Redesigning an antibody Fv against a Paracoccus DUF6894 family protein

The target is a DUF6894 family protein, or possibly one domain of it, from an unclassified Paracoccus: MPRYFFDIDDGTRLIEDDTGLDLPDSQSARRMAIAVLPPIARDVMPNGDRQCVSVLVRDARDAPVFRARLELVAEWLDRSAA

The starting Fv is: VH: EVQLVQSGPELKKPGASVKVSCKASGYTFTDYYMNWVRQAPGQGLEWMGWIDTKTGETTYADDFKGRFVFSLDTSVSTAYLQISSLKAEDTAVYYCERTPTPTNWGQGTLVTVSS VL: DIQVTQSPSSLSASVGDRVTITCITSTDELVYLNWYQQKPGKVPKLLISGATRLKPGVPSRFSGSGSGTDFTLTISSLQPEDVATYYCLQTTSDGSTFGQGTKVEIK

Backbone model:
Amino acid sequence: MPRYFFDIDDGTRLIEDDTGLDLPDSQSARRMAIAVLPPIARDVMPNGDRQCVSVLVRDARDAPVFRARLELVAEWLDRSAA
Amino acid sequence: EVQLVQSGPELKKPGASVKVSCKASGYTFTDYYMNWVRQAPGQGLEWMGWIDTKTGETTYADDFKGRFVFSLDTSVSTAYLQISSLKAEDTAVYYCERTPTPTNWGQGTLVTVSS
Amino acid sequence: DIQVTQSPSSLSASVGDRVTITCITSTDELVYLNWYQQKPGKVPKLLISGATRLKPGVPSRFSGSGSGTDFTLTISSLQPEDVATYYCLQTTSDGSTFGQGTKVEIK
């Protein structure tokens, strides 16, 4: 099974994955990457009106394979209400 | 501790062959690709290619398709670079490098080709 | 077919100067870019991974930026120990390519 590495960036720190996970194919890595974003967002959001959590999937060649992100954007529509 | 220890320097004549070894320790050898990098005297780094340590599948950069062969002995966690039909321009330091991050480099092996 | 253009090929600067080295890649698709430092007679040392991640033990005066095809290594205040040759390494699914290198000297 190919090994994939999942680097997480929550907007304040980047955690490079030094361990990796054996998965059958790149579609499995894509599904895993997408699936980890909501729990991370729950744990680190909200923190301000603009925040992003992203994942970069690399394979054992150190080649990027896939990336995904969740972005929170909040804004006042009436600036005097702020 | 991750270590990549390469074989010692080689002095060869044109037309000969050389086999450089790179012995890995401190990690699971088959979890990481092995890269080979050349640096001719006074020159920059050149990526030669990589080998998948699980399958033995190789990829060579265009300039290294032909006389350069990567191989493995996984029973002793060792990668090999073989260069056949040596030419004077093959004189260089050859490095092995483990990927992905964190990366580690072997100490380099000087191959000198002179008549 | 993958190409990396690194500039400048050499530079000379004073201690304390801001130094900028650039790499331009031939593709804007998924690129993983690393920066290496190599001092004479030494093996290359990884400074920055993934364009922006400073590696442990690397001084904070080093930083990386960029995305797509344009990438930059910056030394905010050049020090005597920063005399070295610097290389970018672009990695894609097709292979890796080093930039030509930038030799940094103190004038």

The target site comprises strand residues F5, D7, L56, R58 and R67, and loop residues M1, R3, L14, E16 to D18, D22 and D59 to P64. Binder residues are marked VH or VL; unmarked residues are the target's. Numbering runs sequentially along each chain. All structures, and all verdicts on binding, come from computation rather than measurement. Each round alters the parent, the best design so far.

The starting Fv has no reliable pose, so its contacts are unknown. What happens with VH K54S in CDR-H2 and VL K55R in CDR-L2? Computed binding goes up sharply, and this variant becomes the parent. VH S54 makes no lasting contact, while VL R55 forms salt bridges with E16 and D18. Arginine's broad charged tip may suit this acidic loop, though neither change is tested alone.

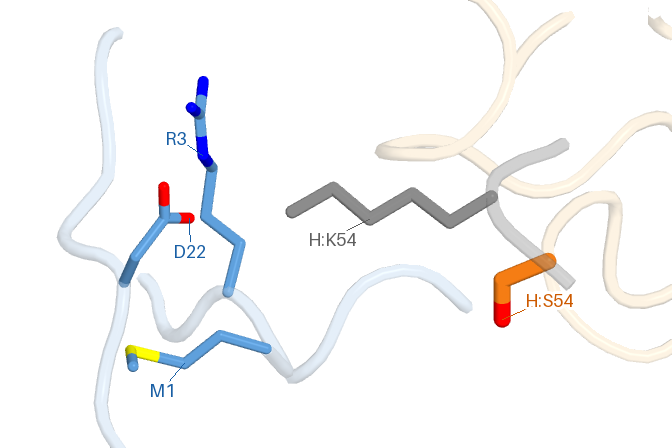
VH K54S near M1, R3 and D22, with the old side chain gray, the new one orange and target residues blue. The close-ups each come from a single predicted structure, whose polar contacts are dashed; a bond that most other predictions lack is treated as absent in the text.

VH T99 in CDR-H3 hydrogen-bonds to the A60 backbone, and VL L30 in CDR-L1 rests against L56, P64 and R67. How do VH T99I and VL L30I fare? They are predicted to be very harmful, and the parent stays. No dependable pose remains. Isoleucine lacks threonine's hydroxyl and branches closer to the backbone than leucine, so either change could disturb the fit.

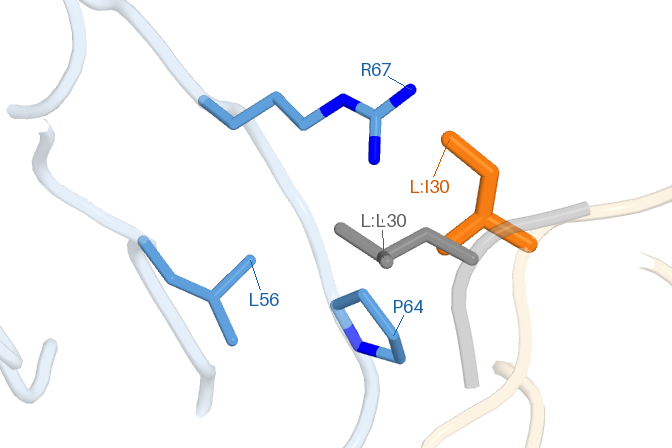
VL L30I beside L56, P64 and R67.

What if VL L30I, at that same patch, is paired with VL R55Q, replacing the arginine that bridges to E16 and D18? The variant is far inferior by the score and is dropped. Its placement is again uncertain. Glutamine cannot form salt bridges, but VL L30I is common to this round and the last, so the lost charge may not be the cause.

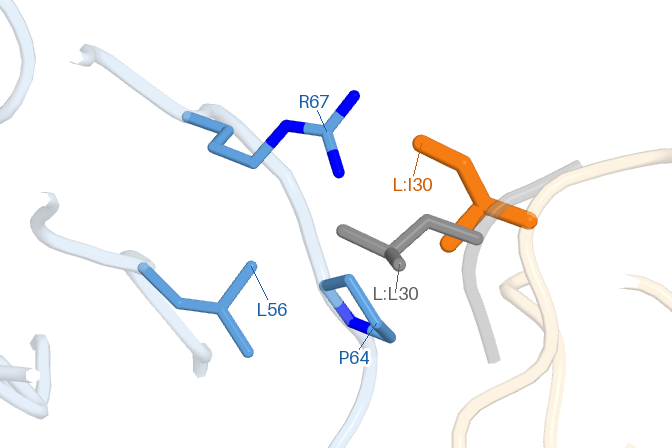
VL L30I with L56, P64 and R67, overlaid on the parent's pose.

VH Y32 in CDR-H1 only grazes R3 and A60, and VH S54 has no regular partner. What do VH Y32R and the reversion VH S54K do? The pair is predicted to be beneficial and is carried forward. VH R32 lies against F5, forms a salt bridge with D18 and hydrogen-bonds to its backbone. VH K54 reaches the M1 backbone and pairs with D22, despite the like charge of R3 nearby. VH T101 gains a backbone hydrogen bond to R58, while VL L30 leaves L56 and VL Y32 leaves E16. The added charge pairing probably outweighs these losses.

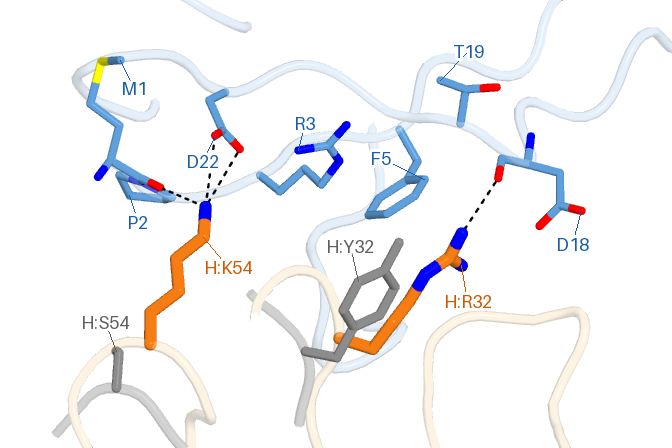
VH Y32R and VH S54K with M1, R3, F5, D18 and D22.

VH T99 now touches D62 as well as bonding to the A60 backbone, and VL T92 in CDR-L3 brushes A63 and P64. What follows from VH T99P with VL T92N? Computed binding goes down, so neither is kept. VH P99 sits against R61 without the hydrogen bond, and VL N92 is as marginal as the threonine was. The lost bond may matter, but the pairing leaves that open.

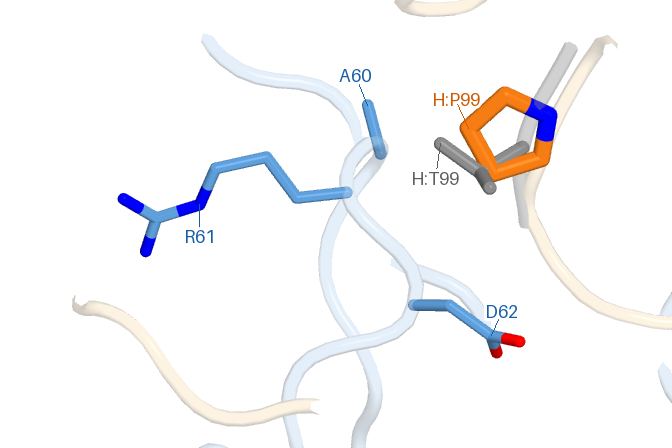
VH T99P near A60, R61 and D62.

VH Y33 lies against A60 and R61, and VL Y32 against L56, R58, D62 and P64. What is the effect of VH Y33H and VL Y32F? They are predicted to be damaging and are set aside. VL F32 keeps the tyrosine's packing partners, but VH H33 retains only A60, and VH T99 loses D62. The smaller histidine ring may cover this loop less well, although the missing VL hydroxyl could also contribute.

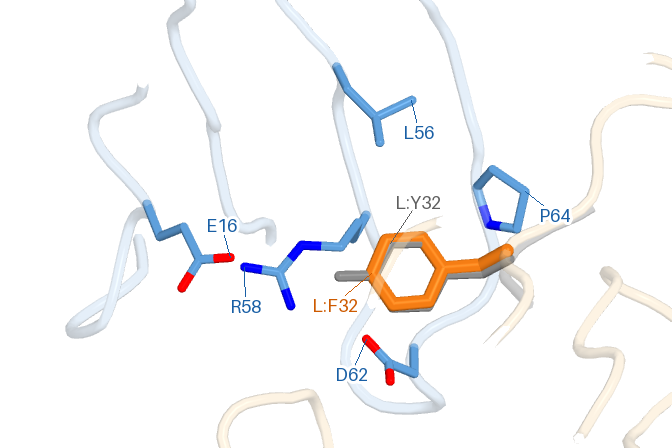
VL Y32F among E16, L56, R58, D62 and P64.

VH D31 packs and forms a salt bridge with R3, close to the like-charged D22. VH T101 hydrogen-bonds through its backbone to R58 and D62, with further bonding to D62. What comes of VH D31G and VH T101G? Computed binding falls steeply, and the parent stands. The model no longer settles on a pose. Glycine removes both side chains and may also loosen the loops that present them.

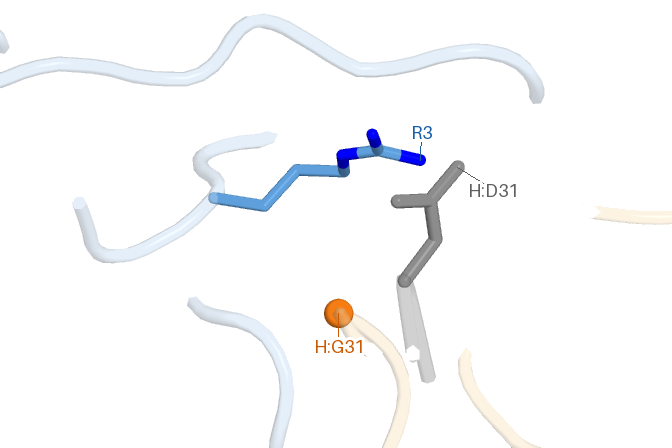
VH D31G beside R3.

VH R32 engages F5 and D18, while VL Y32 covers L56, R58, D62 and P64. How does the Fv respond to VH R32Y with VL Y32D? This pair is predicted to be strongly deleterious and is discarded. No trustworthy pose emerges. An earlier parent docked with VH Y32, so suspicion falls more on VL D32, which replaces a broad ring with a small acid near D62.

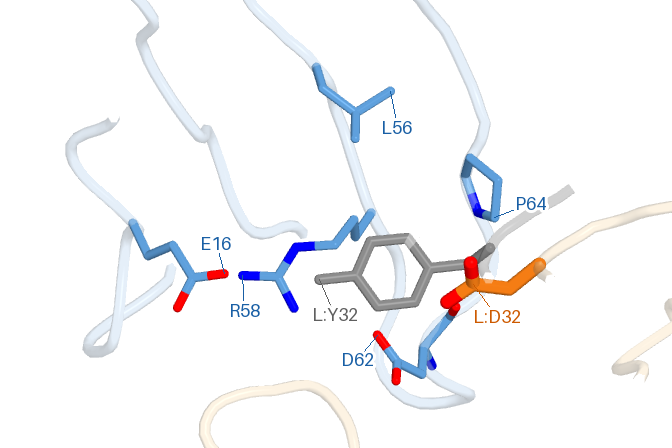
VL Y32D among E16, L56, R58, D62 and P64.

What about VH R32E, at the position facing F5 and D18, together with VH T101A, at the one bonded to R58 and D62? The result is inferior by the score and is not retained. VH E32 merely skims A60, VH A101 keeps only the backbone bond to D62, and VH K54 loses its bridge to D22. VL L30 regains L56 and VL Y32 regains E16, apparently too little compensation. An acid plausibly makes a poor neighbor for D18.

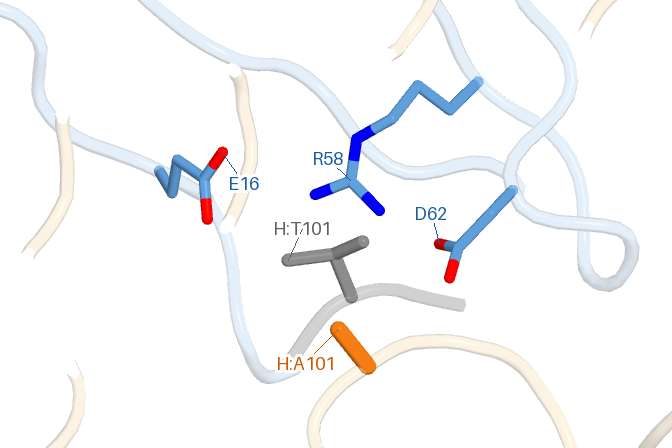
VH T101A near E16, R58 and D62.

VH D31 pairs with R3, and VL T91 rests on D62 and A63. Where do the bulkier VH D31W and VL T91L lead? Computed binding declines, leaving the parent in place. VH W31 lies against R3 and T19 but cannot form the salt bridge. VL L91 touches only D62, and VL Y32 loses L56. Extra bulk seems a poor exchange for the polar side chains.

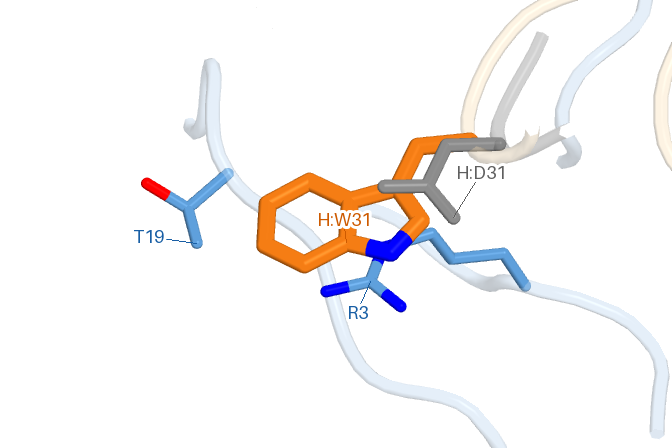
VH D31W with R3 and T19.

VH D31 bridges to R3, VH T99 contacts A60 and D62, and VL L30 sits on P64. What happens with VH D31S, VH T99I and VL L30F together? They are predicted to be highly damaging, and none is kept. VH S31 still touches R3 without the salt bridge, VH I99 contacts R61 instead of its former partners, and VL F30 stays on P64. Lost polar bonds may contribute, but the contacts do not fully explain so large a drop.

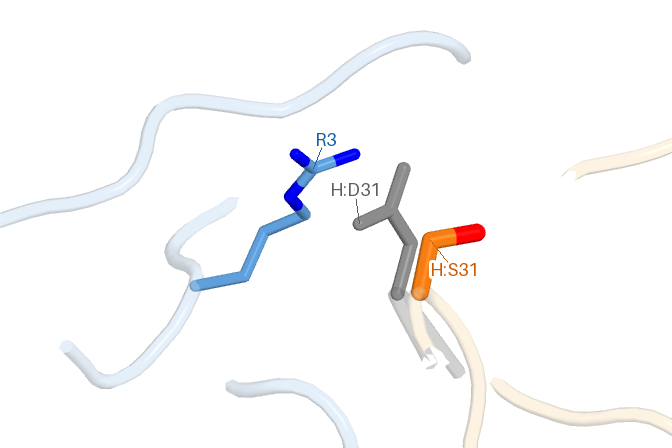
VH D31S next to R3.

VH T99 contacts A60 and D62; in CDR-L3, the VL S93 backbone hydrogen-bonds to R61 and VL G95 has no stable contact. How do VH T99P, VL S93E and VL G95P perform? The trio is predicted to be advantageous and gives the new parent. VH P99 hardly reaches A60, and neither new VL residue holds a contact. However, VL D94 gains a salt bridge with R61, and VL T91 bonds to the D62 backbone while leaving A63. VH D31 also loses its close approach to D22. CDR-L3 may have been reshaped to position those neighbors better. Since VH T99P also appeared in an inferior variant, its effect is unresolved, and its lost hydrogen bond is evidently dispensable here.

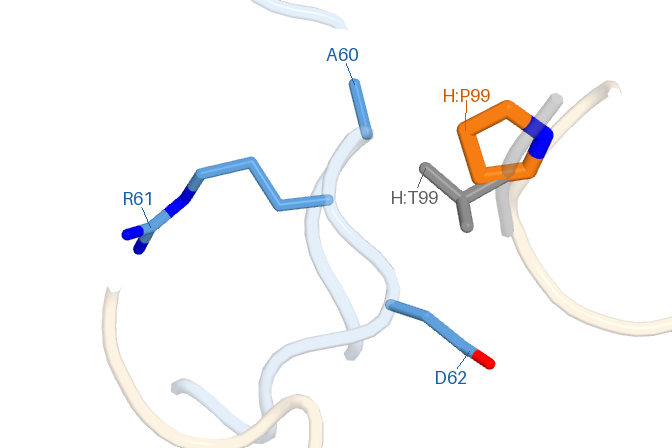
VH T99P with A60, R61 and D62.

VH T101 bonds to R58 and D62, and VL D94 pairs with R61. What do VH T101D and VL D94E bring? Computed binding goes down a long way, and both are dropped. The Fv cannot be placed with confidence. VH D101 would put negative charge beside D62, while the longer VL E94 might misalign the bridge to R61.

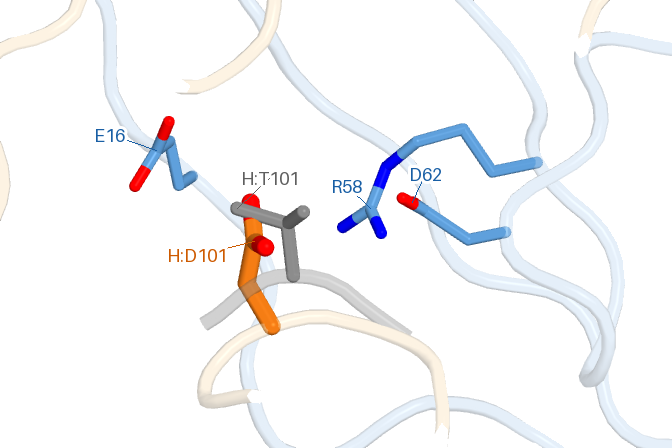
VH T101D beside E16, R58 and D62.

VH D31 is paired with R3, and VH P100 nestles against F5, A60 and D62. What is the verdict on VH D31R with VH P100E? The pair is predicted to be severely deleterious, so the parent is unchanged. No convincing pose is found. Both changes probably bring like charges together, VH R31 with R3 and VH E100 with D62, and the proline's nonpolar ring is lost too.

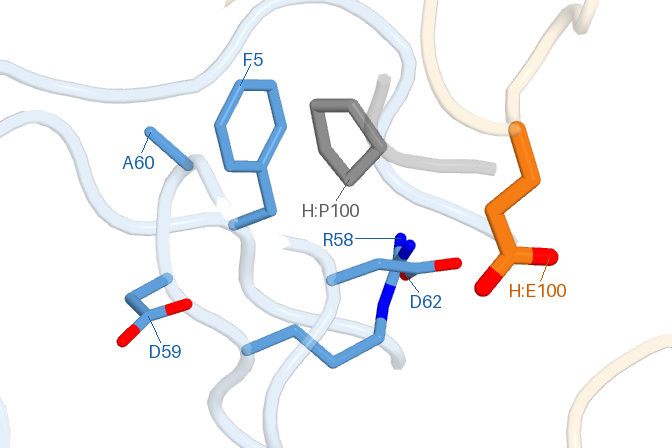
VH P100E with F5, R58, D59, A60 and D62, overlaid on the parent's pose.

VH P99 just brushes A60, VL Y32 spans L56, R58, D62 and P64, and VL D94 bridges to R61. How do VH P99S, VL Y32R and VL D94F turn out? The variant is much inferior by the score and is not adopted. Its pose is unresolved. VL R32 would trade a ring for positive charge near R58, and VL F94 cannot form the salt bridge, but the three changes cannot be separated.

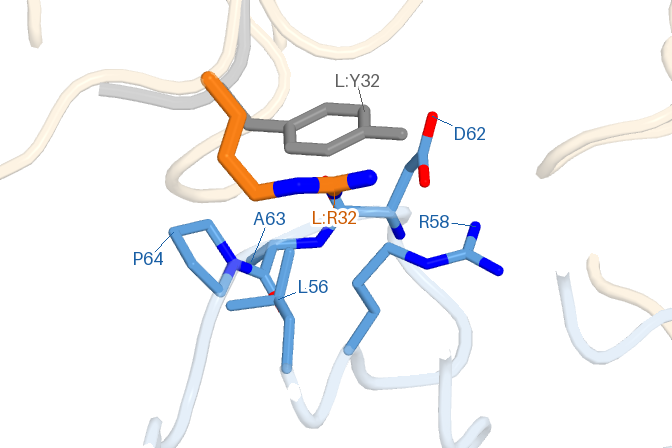
VL Y32R with L56, R58, D62, A63 and P64, overlaid on the parent's pose.

The best design overall comes from round 12, and carries VH Y32R and T99P with VL K55R, S93E and G95P: VH: EVQLVQSGPELKKPGASVKVSCKASGYTFTDRYMNWVRQAPGQGLEWMGWIDTKTGETTYADDFKGRFVFSLDTSVSTAYLQISSLKAEDTAVYYCERPPTPTNWGQGTLVTVSS VL: DIQVTQSPSSLSASVGDRVTITCITSTDELVYLNWYQQKPGKVPKLLISGATRLRPGVPSRFSGSGSGTDFTLTISSLQPEDVATYYCLQTTEDPSTFGQGTKVEIK

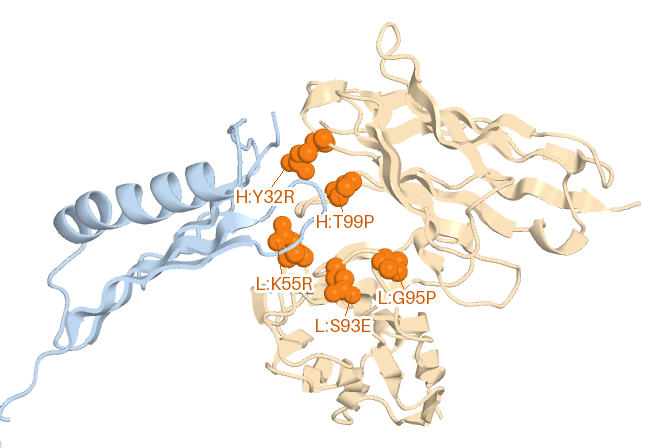
The whole final complex, with the target pale blue, the binder pale orange and side chains that differ from the start as orange spheres.

This design is far superior to the start by the score, though its modelled interface is only moderately confident. Every round combined changes, so single-position preferences are inferences.

The predictions favor matching the target's charges locally. Basic side chains face its acids: VH R32 and VH R98 at D18, VH K54 at D22, VL R55 at E16, and VL R53 at D7 and E16. Aspartates face its arginines: VH D31 at R3 and VL D94 at R61.

Among these charges, the predictions favor rings and compact side chains. VH P100 fits against F5, A60 and D62, VH Y33 and VH W50 against R61, VL Y32 across L56, R58, D62 and P64, and VL L30 against P64 and R67. Small polar threonines at VH 101 and VL 91 hydrogen-bond to D62.

The predictions argue against variants that put acids near D18 or D62, remove the acid facing R3, swap VL Y32 for a charged residue, or place isoleucine at VH 99 or VL 30.